Scientist: The target is a DUF1934 domain-containing protein from Bacilli.

Target sequence: MANESGKTVKIKLVSSIIPTEGELEQYEMWLEGSCVEKGNSHYLRYEEVQEDLQIQTTIKLNEANSFIMRKGGVNMRLPLNPDLRENGHYESPFGSLPLVTDTHQLAIEVVQSEKVSGQFKTHYDLIIGGNSVGHYKLDIQFTEV

Starting binder: MTLREKIIKIFERLGKPLSDKELEILLDNPEDLEIIIQYFLLYQMFGAKQFAKLALKKFEKVIESYEKEKQ

Here is the predicted structure of the unmutated complex.
Amino acid sequence: MANESGKTVKIKLVSSIIPTEGELEQYEMWLEGSCVEKGNSHYLRYEEVQEDLQIQTTIKLNEANSFIMRKGGVNMRLPLNPDLRENGHYESPFGSLPLVTDTHQLAIEVVQSEKVSGQFKTHYDLIIGGNSVGHYKLDIQFTEV
Amino acid sequence: MTLREKIIKIFERLGKPLSDKELEILLDNPEDLEIIIQYFLLYQMFGAKQFAKLALKKFEKVIESYEKEKQ
């Protein structure tokens, strides 16, 4: 029978950032990726190319805690837990940043009947060296192709 | 990659190629350089142009402070 292979999804990602000293920046991306259910979680996966680097992004969708992970040209783990500040990291050829996230919103809706669809919304502060460097919002909608 | 090569590449990506003098000033100011690199990494991480602007603003302050100290 079929295994737990991912379902192909279209992904709409809206990212908003307000640096602590700056103005709102917002961008929208349309991507194709996969959605895999594993246990009580869903995992969105997609690839992107940044300045010739191939980067794989995995987003774990779980109401208690989620994460954003990027691998390839960089290595990043950004945990999103509304109950606790959590430690993450960003590593690149140009240097590394230990990160702390302070998650204010983590909202997940996934409908899986014959086709999967869902929404992931999060709002968090990113903290480096004890100081907030910005306010981040991520709104992701996905639908099975 | 050496620190010098890293700094040169960072500033090329920020759109501000460094003169030899500017590079030496940055190397003589490692705490300020670390702040600049942190802004650059945030720029790369999120694609947020305002972090690139913050990196360049910090750079300008470092150069200005060096020039005033030499007066």

Colleague: All structures and outcomes here are computed predictions, untested by experiment.

Scientist: In the first round, do L to R at position 41 and F to A at position 51 weaken or strengthen the binder's grip?

Colleague: They weaken the predicted grip greatly, so the starting design remains the incumbent. Binder L41, in helix 3, lies against target Y90, F94, G95 and L97, of which arginine keeps only L97. In helix 4, alanine loses the ring's contacts with target I17 and P19. Both hydrophobic patches probably suffer.

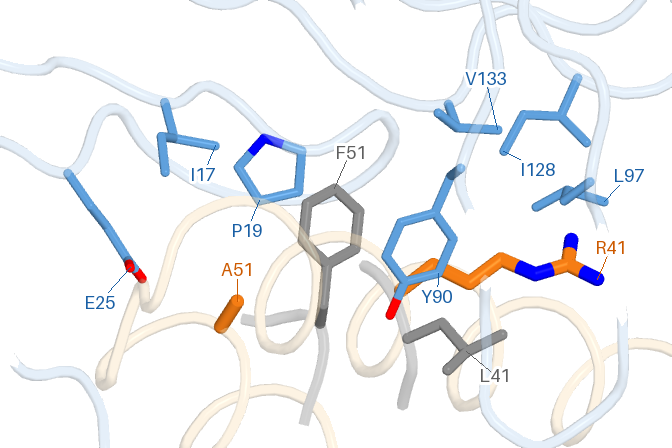
L to R at position 41 and F to A at position 51, old side chains gray and new orange, with target I17, P19, Y90 and L97 in blue. The close-ups each come from a single predicted structure, whose polar contacts are dashed; the discussion ignores those that don't recur across predictions.

Scientist: Is binding lower or higher after Q to V at position 50 and F to I at position 51?

Colleague: Essentially the same in the prediction, and the incumbent stays. Valine loses a hydrogen bond to the backbone of target E23 but keeps its own backbone bond to target E25. Isoleucine still reaches target I17, which may be enough.

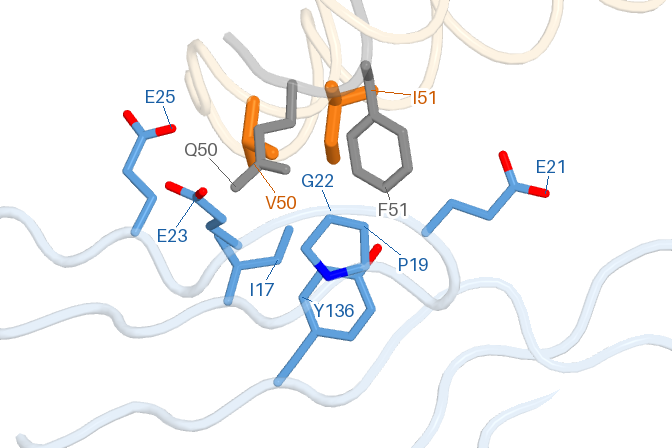
Q to V at position 50 and F to I at position 51, with target I17, P19, E23 and E25.

Scientist: What do Q to K at position 50 and F to K at position 51 do?

Colleague: They impair predicted binding and are dropped. Binder K51 forms a salt bridge with target E25 but leaves I17, while binder K50 loses target P19, G22 and E23. Pairing charges apparently fails to repay the lost packing.

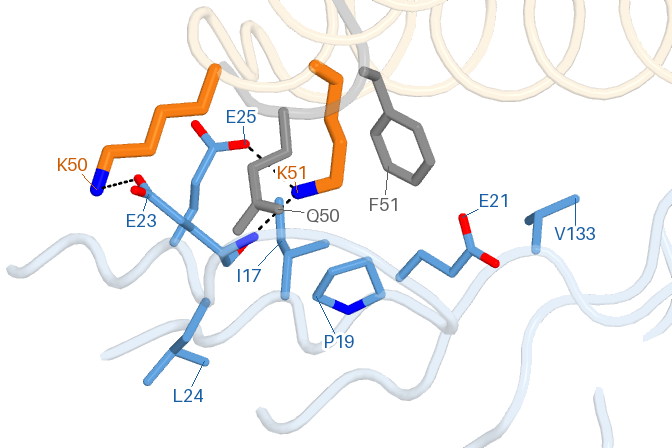
Q to K at position 50 and F to K at position 51, with target I17, P19 and E25.

Scientist: Are F to I at position 40 and F to V at position 46 likely to strengthen binding?

Colleague: No, they are predicted to weaken it. Binder position 40 loses its hold on target F94, as does part of helix 1. Valine keeps target Y136 but not L126. These smaller, branched side chains may lack the reach of the rings.

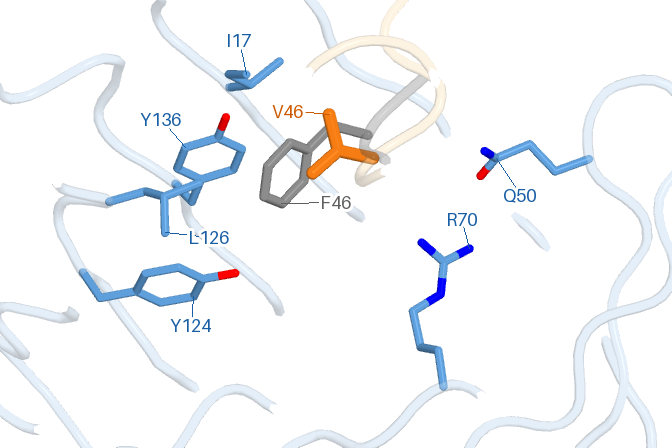
F to V at position 46, with target L126 and Y136.

Scientist: Would Q to L at position 44 and Q to L at position 50 be a gain or a loss?

Colleague: A predicted loss. Binder L44 adds contact with target Y90, but position 50 gives up its hydrogen bonds to target E23 and E25, and binder K49 loses its backbone bond to E25 too. Loosening the start of helix 4 could be the cost.

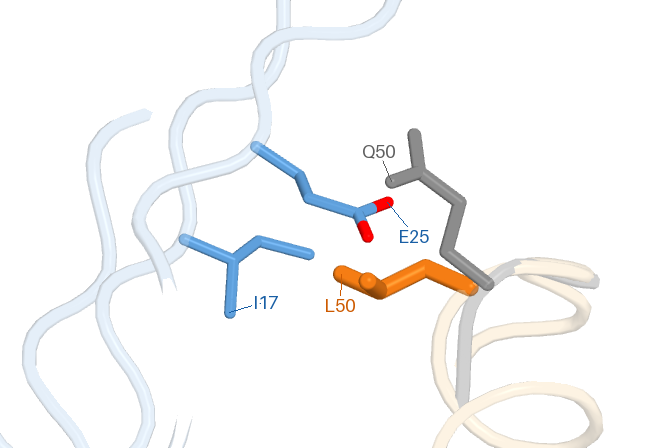
Q to L at position 50, with the old binder laid onto the new pose beside target I17 and E25.

Scientist: Do M to L at position 1 and F to W at position 46 favour binding or disfavour it?

Colleague: Neither, the prediction suggests, so neither is kept. The binder's first residue leaves target F94 and only grazes P93. Tryptophan retains target Y136 and trades L126 for I68, R70 and M76, so there seems to be room for a larger ring.

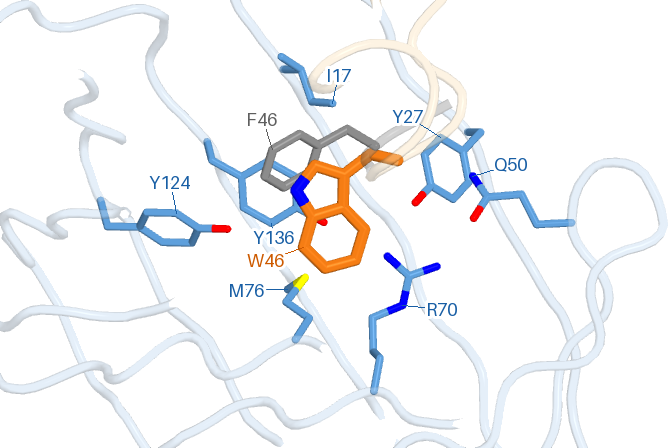
F to W at position 46, with target R70, M76 and Y136.

Scientist: Do L to Q at position 42 and L to M at position 54 loosen or tighten the grip?

Colleague: They loosen it, as modelled. Binder L42 rests on target L97, I128 and V133. Glutamine keeps only V133 of these, while hydrogen bonding to target Y136, and methionine picks up target P19. A polar amide probably suits that greasy patch poorly.

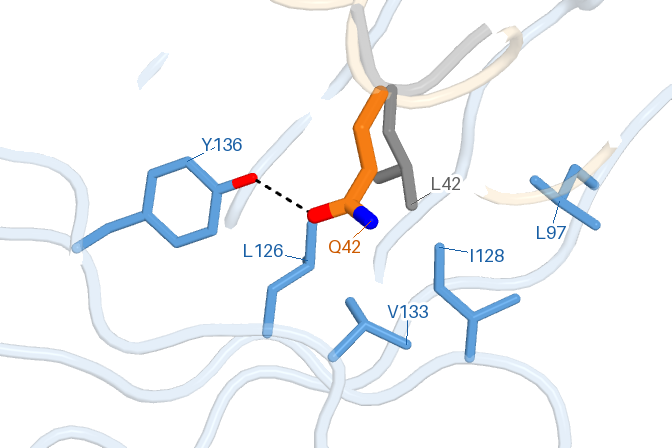
L to Q at position 42, with target L97, I128, V133 and Y136.

Scientist: Does binding fall or rise with R to Q at position 13 and L to M at position 41?

Colleague: Predicted binding stays about level, and the incumbent stands. Methionine, flexible and hydrophobic, preserves leucine's contacts with target Y90, F94, G95 and L97. Binder Q13 only brushes target F94, while binder K6 gains a hydrogen bond to that residue's backbone.

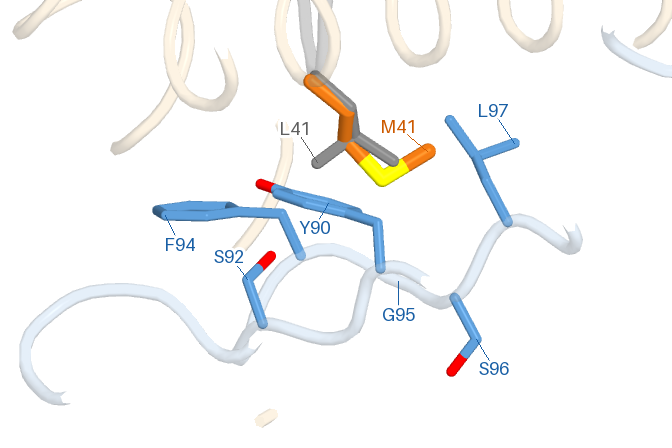
L to M at position 41, with target Y90, F94, G95 and L97.

Scientist: Explain what Q to H at position 50 and F to W at position 51 do.

Colleague: They leave computed binding about unchanged and are not carried forward. Histidine holds only the backbone bond to target E25, and tryptophan moves from target I17 and P19 to V133. A new salt bridge from binder R13 to target D52 may help offset the losses.

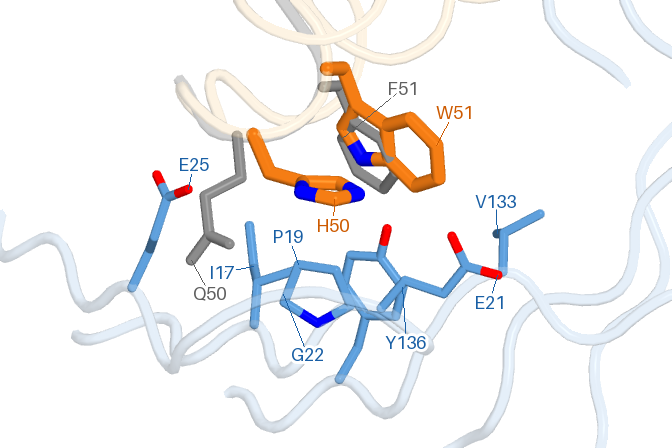
Q to H at position 50 and F to W at position 51, with target I17, P19, E25 and V133.

Scientist: Are R to K at position 13 and F to Y at position 51 likely to strengthen binding?

Colleague: Yes, that is the prediction, and this becomes the incumbent. Lysine touches target F94 as arginine does. Tyrosine gives up target I17, keeps P19, and hydrogen bonds to Y136 and the backbone of V133. Its hydroxyl plausibly anchors the ring, though the round doesn't separate the two mutations.

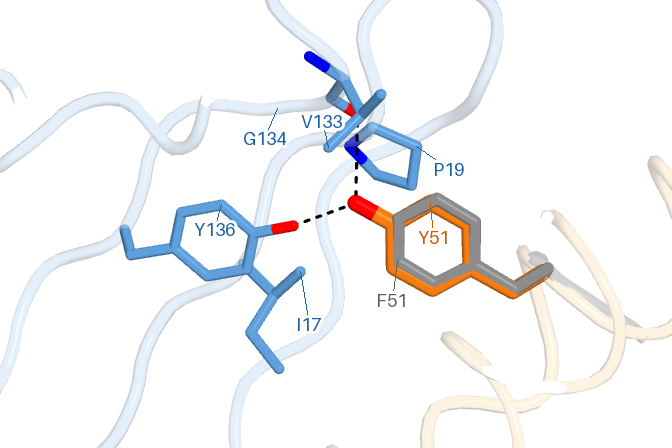
F to Y at position 51, with target P19, V133 and Y136.

Scientist: On that incumbent, are F to K at position 40 and L to E at position 54 a gain or a loss?

Colleague: A loss in predicted binding. Target F94 loses contact with binder position 40, along with binder M1, K9 and K13. The new glutamate sits close to target E21, where like charges may repel. Either mutation could be responsible.

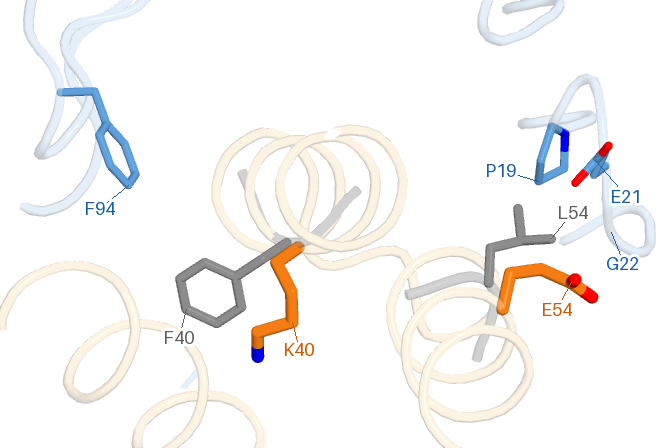
F to K at position 40 and L to E at position 54, with target E21, G22 and F94.

Scientist: Is binding favoured by F to M at position 46 and Q to R at position 50?

Colleague: It hardly shifts in the prediction, so the incumbent holds. Methionine loses target I17 but still covers L126 and Y136, apparently doing most of the ring's job. Arginine drops the bond to target E23 while retaining the backbone bond to E25.

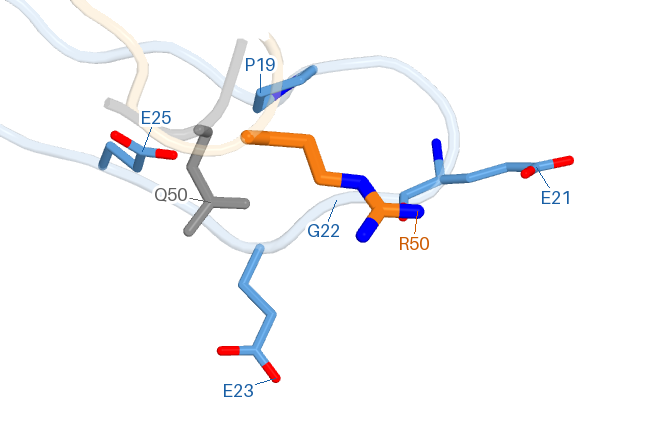
Q to R at position 50, with target P19, G22, E23 and E25.

Scientist: Do F to L at position 46 and L to V at position 54 weaken or strengthen the grip?

Colleague: Neither; the modelled grip is much the same, and both are set aside. Leucine also covers target L126 and Y136, and its backbone bonds to target Y27. Valine stays against target E21. Binder position 46 seems not to need an aromatic ring.

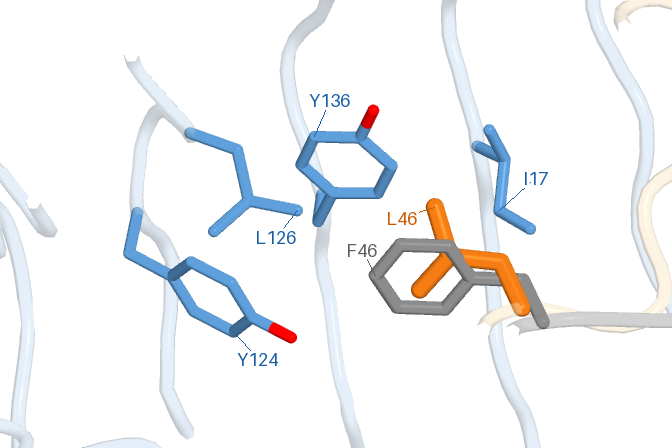
F to L at position 46, with target I17, L126 and Y136.

Scientist: Is binding lower or higher after E to D at position 31 and Q to E at position 44?

Colleague: Higher, as computed, and both join the incumbent. Binder Q44 hydrogen bonds to target S92, whereas glutamate bonds to both S92 and Y90 and leans against the latter. A carboxylate can accept bonds from both hydroxyls, which may explain the gain. Binder position 31 makes no lasting target contact either way, but an indirect contribution remains possible.

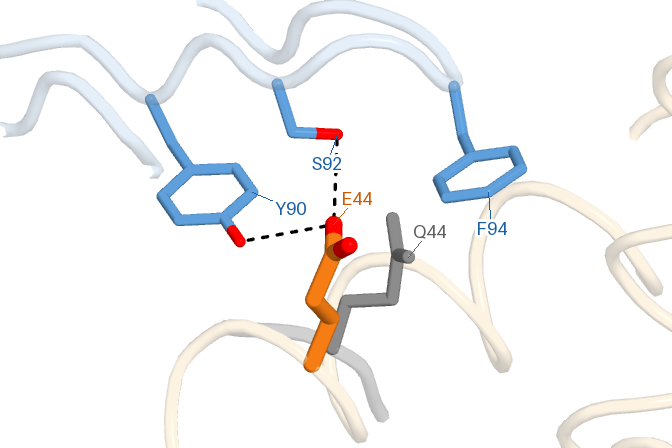
Q to E at position 44, with target Y90, S92 and F94.

Scientist: What happens with Q to S at position 50 and K to R at position 53?

Colleague: Expected binding is essentially unchanged, so the incumbent remains. Serine swaps the hydrogen bond to target E23 for one to E25, keeping its backbone bond. Arginine adds a salt bridge to target E25 where lysine has no stable contact, yet the pair brings no clear benefit.

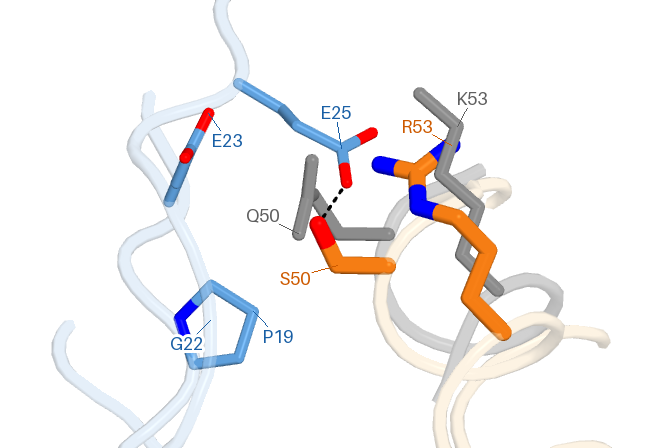
Q to S at position 50 and K to R at position 53, with target P19, E23 and E25.

Scientist: Is stronger binding likely from L to P at position 41 and A to T at position 48?

Colleague: No, it is predicted to be far weaker. Threonine, in the binder's loop, keeps alanine's contact with target I17. Proline gains target Y90 but loses F94 and G95, and binder M1, K9 and K13 also leave F94. Lacking a backbone amide hydrogen, proline may distort helix 3.

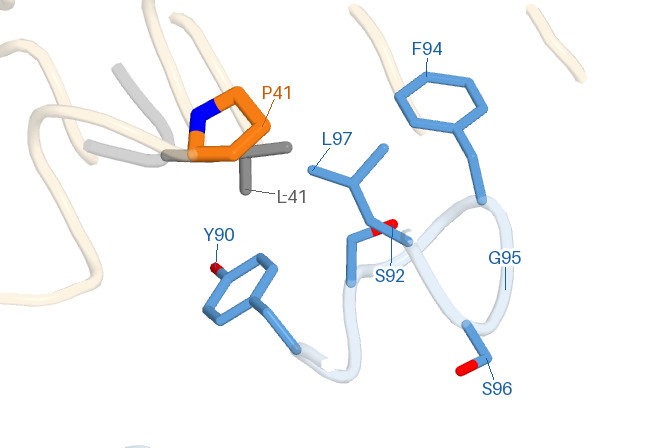
L to P at position 41, with target Y90, F94, G95 and L97.

Scientist: Would L to I at position 41 and E to F at position 44 be a gain or a loss?

Colleague: A large predicted loss. Phenylalanine touches target P93 but cannot make glutamate's hydrogen bonds to Y90 and S92. Isoleucine shifts from target G95 and L97 toward Y90 and S92, and much of helix 1 leaves target F94. Lost bonds and altered branching could both matter.

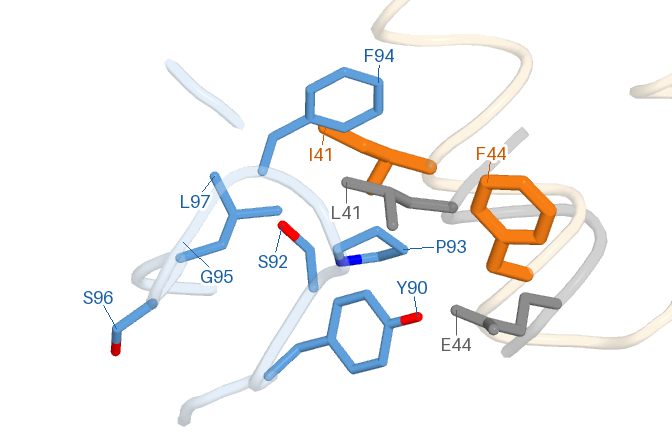
L to I at position 41 and E to F at position 44, with target Y90, S92, P93 and L97.

Scientist: Do I to V at position 10 and Y to R at position 51 favour binding or disfavour it?

Colleague: They strongly disfavour it in the prediction. Valine still meets target F94, although binder K13 and L41 no longer do. Arginine abandons target V133 and Y136 for E25 and the backbone of E21. As with lysine here, the acidic stretch may draw a positive side chain away from a more useful position.

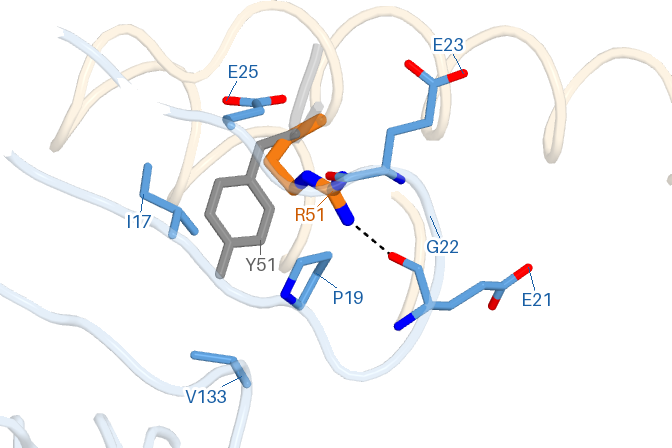
Y to R at position 51, with target P19, E21, E25 and V133.

Scientist: Is the grip weakened or strengthened by M to Y at position 45 and F to N at position 46?

Colleague: Greatly weakened, as modelled, so the incumbent stays. Tyrosine keeps methionine's contacts with target R70, M76 and Y90, exchanging L99 for L126. Asparagine hydrogen bonds to target Y136 but loses the ring's packing against I17, L126 and Y136, and the backbone bond to Y27. Lost hydrophobic cover is a plausible cause, though the bulkier tyrosine may contribute.

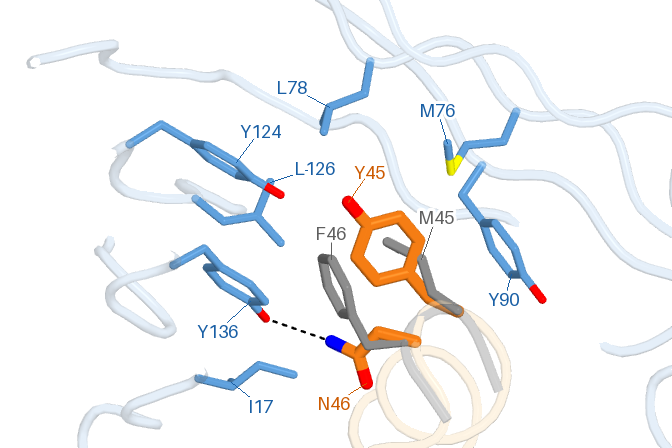
M to Y at position 45 and F to N at position 46, with target M76, Y90, L126 and Y136.

Scientist: Which design comes out best overall?

Colleague: The one carrying R to K at position 13, E to D at position 31, Q to E at position 44 and F to Y at position 51. It is predicted to bind better than the start, with a confidently modelled interface.

Its sequence: MTLREKIIKIFEKLGKPLSDKELEILLDNPDDLEIIIQYFLLYEMFGAKQYAKLALKKFEKVIESYEKEKQ

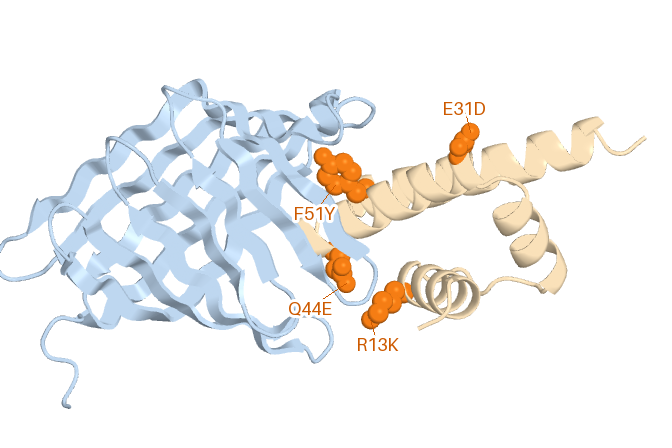
The whole final complex, target pale blue and binder pale orange, with side chains that differ from the start as orange spheres.

Scientist: So what does this target want from a binder?

Colleague: The predictions favour a hydrophobic centre on helix 3. That means leucine or methionine at binder position 41 against target F94 and L97, leucine at 42 against target I128 and V133, and methionine at 45 against target M76 and Y90. Position 46 accepts phenylalanine, tryptophan, methionine or leucine beside target Y136. Binder F40 and helix 1 gather around target F94.

Around that centre, they favour well-placed hydrogen bonds: glutamate at 44 for target Y90 and S92, and tyrosine at 51 for target V133 and Y136. Binder position 50 tolerates varied side chains, and every tolerated one keeps the backbone bond to target E25.

They argue against arginine or proline at 41, polar replacements at 42 or 46, hydrophobic ones at 44, losing the ring at 40, positive charge at 51 and negative charge at 54. Because the mutations come in pairs, each of these single-position preferences is an inference.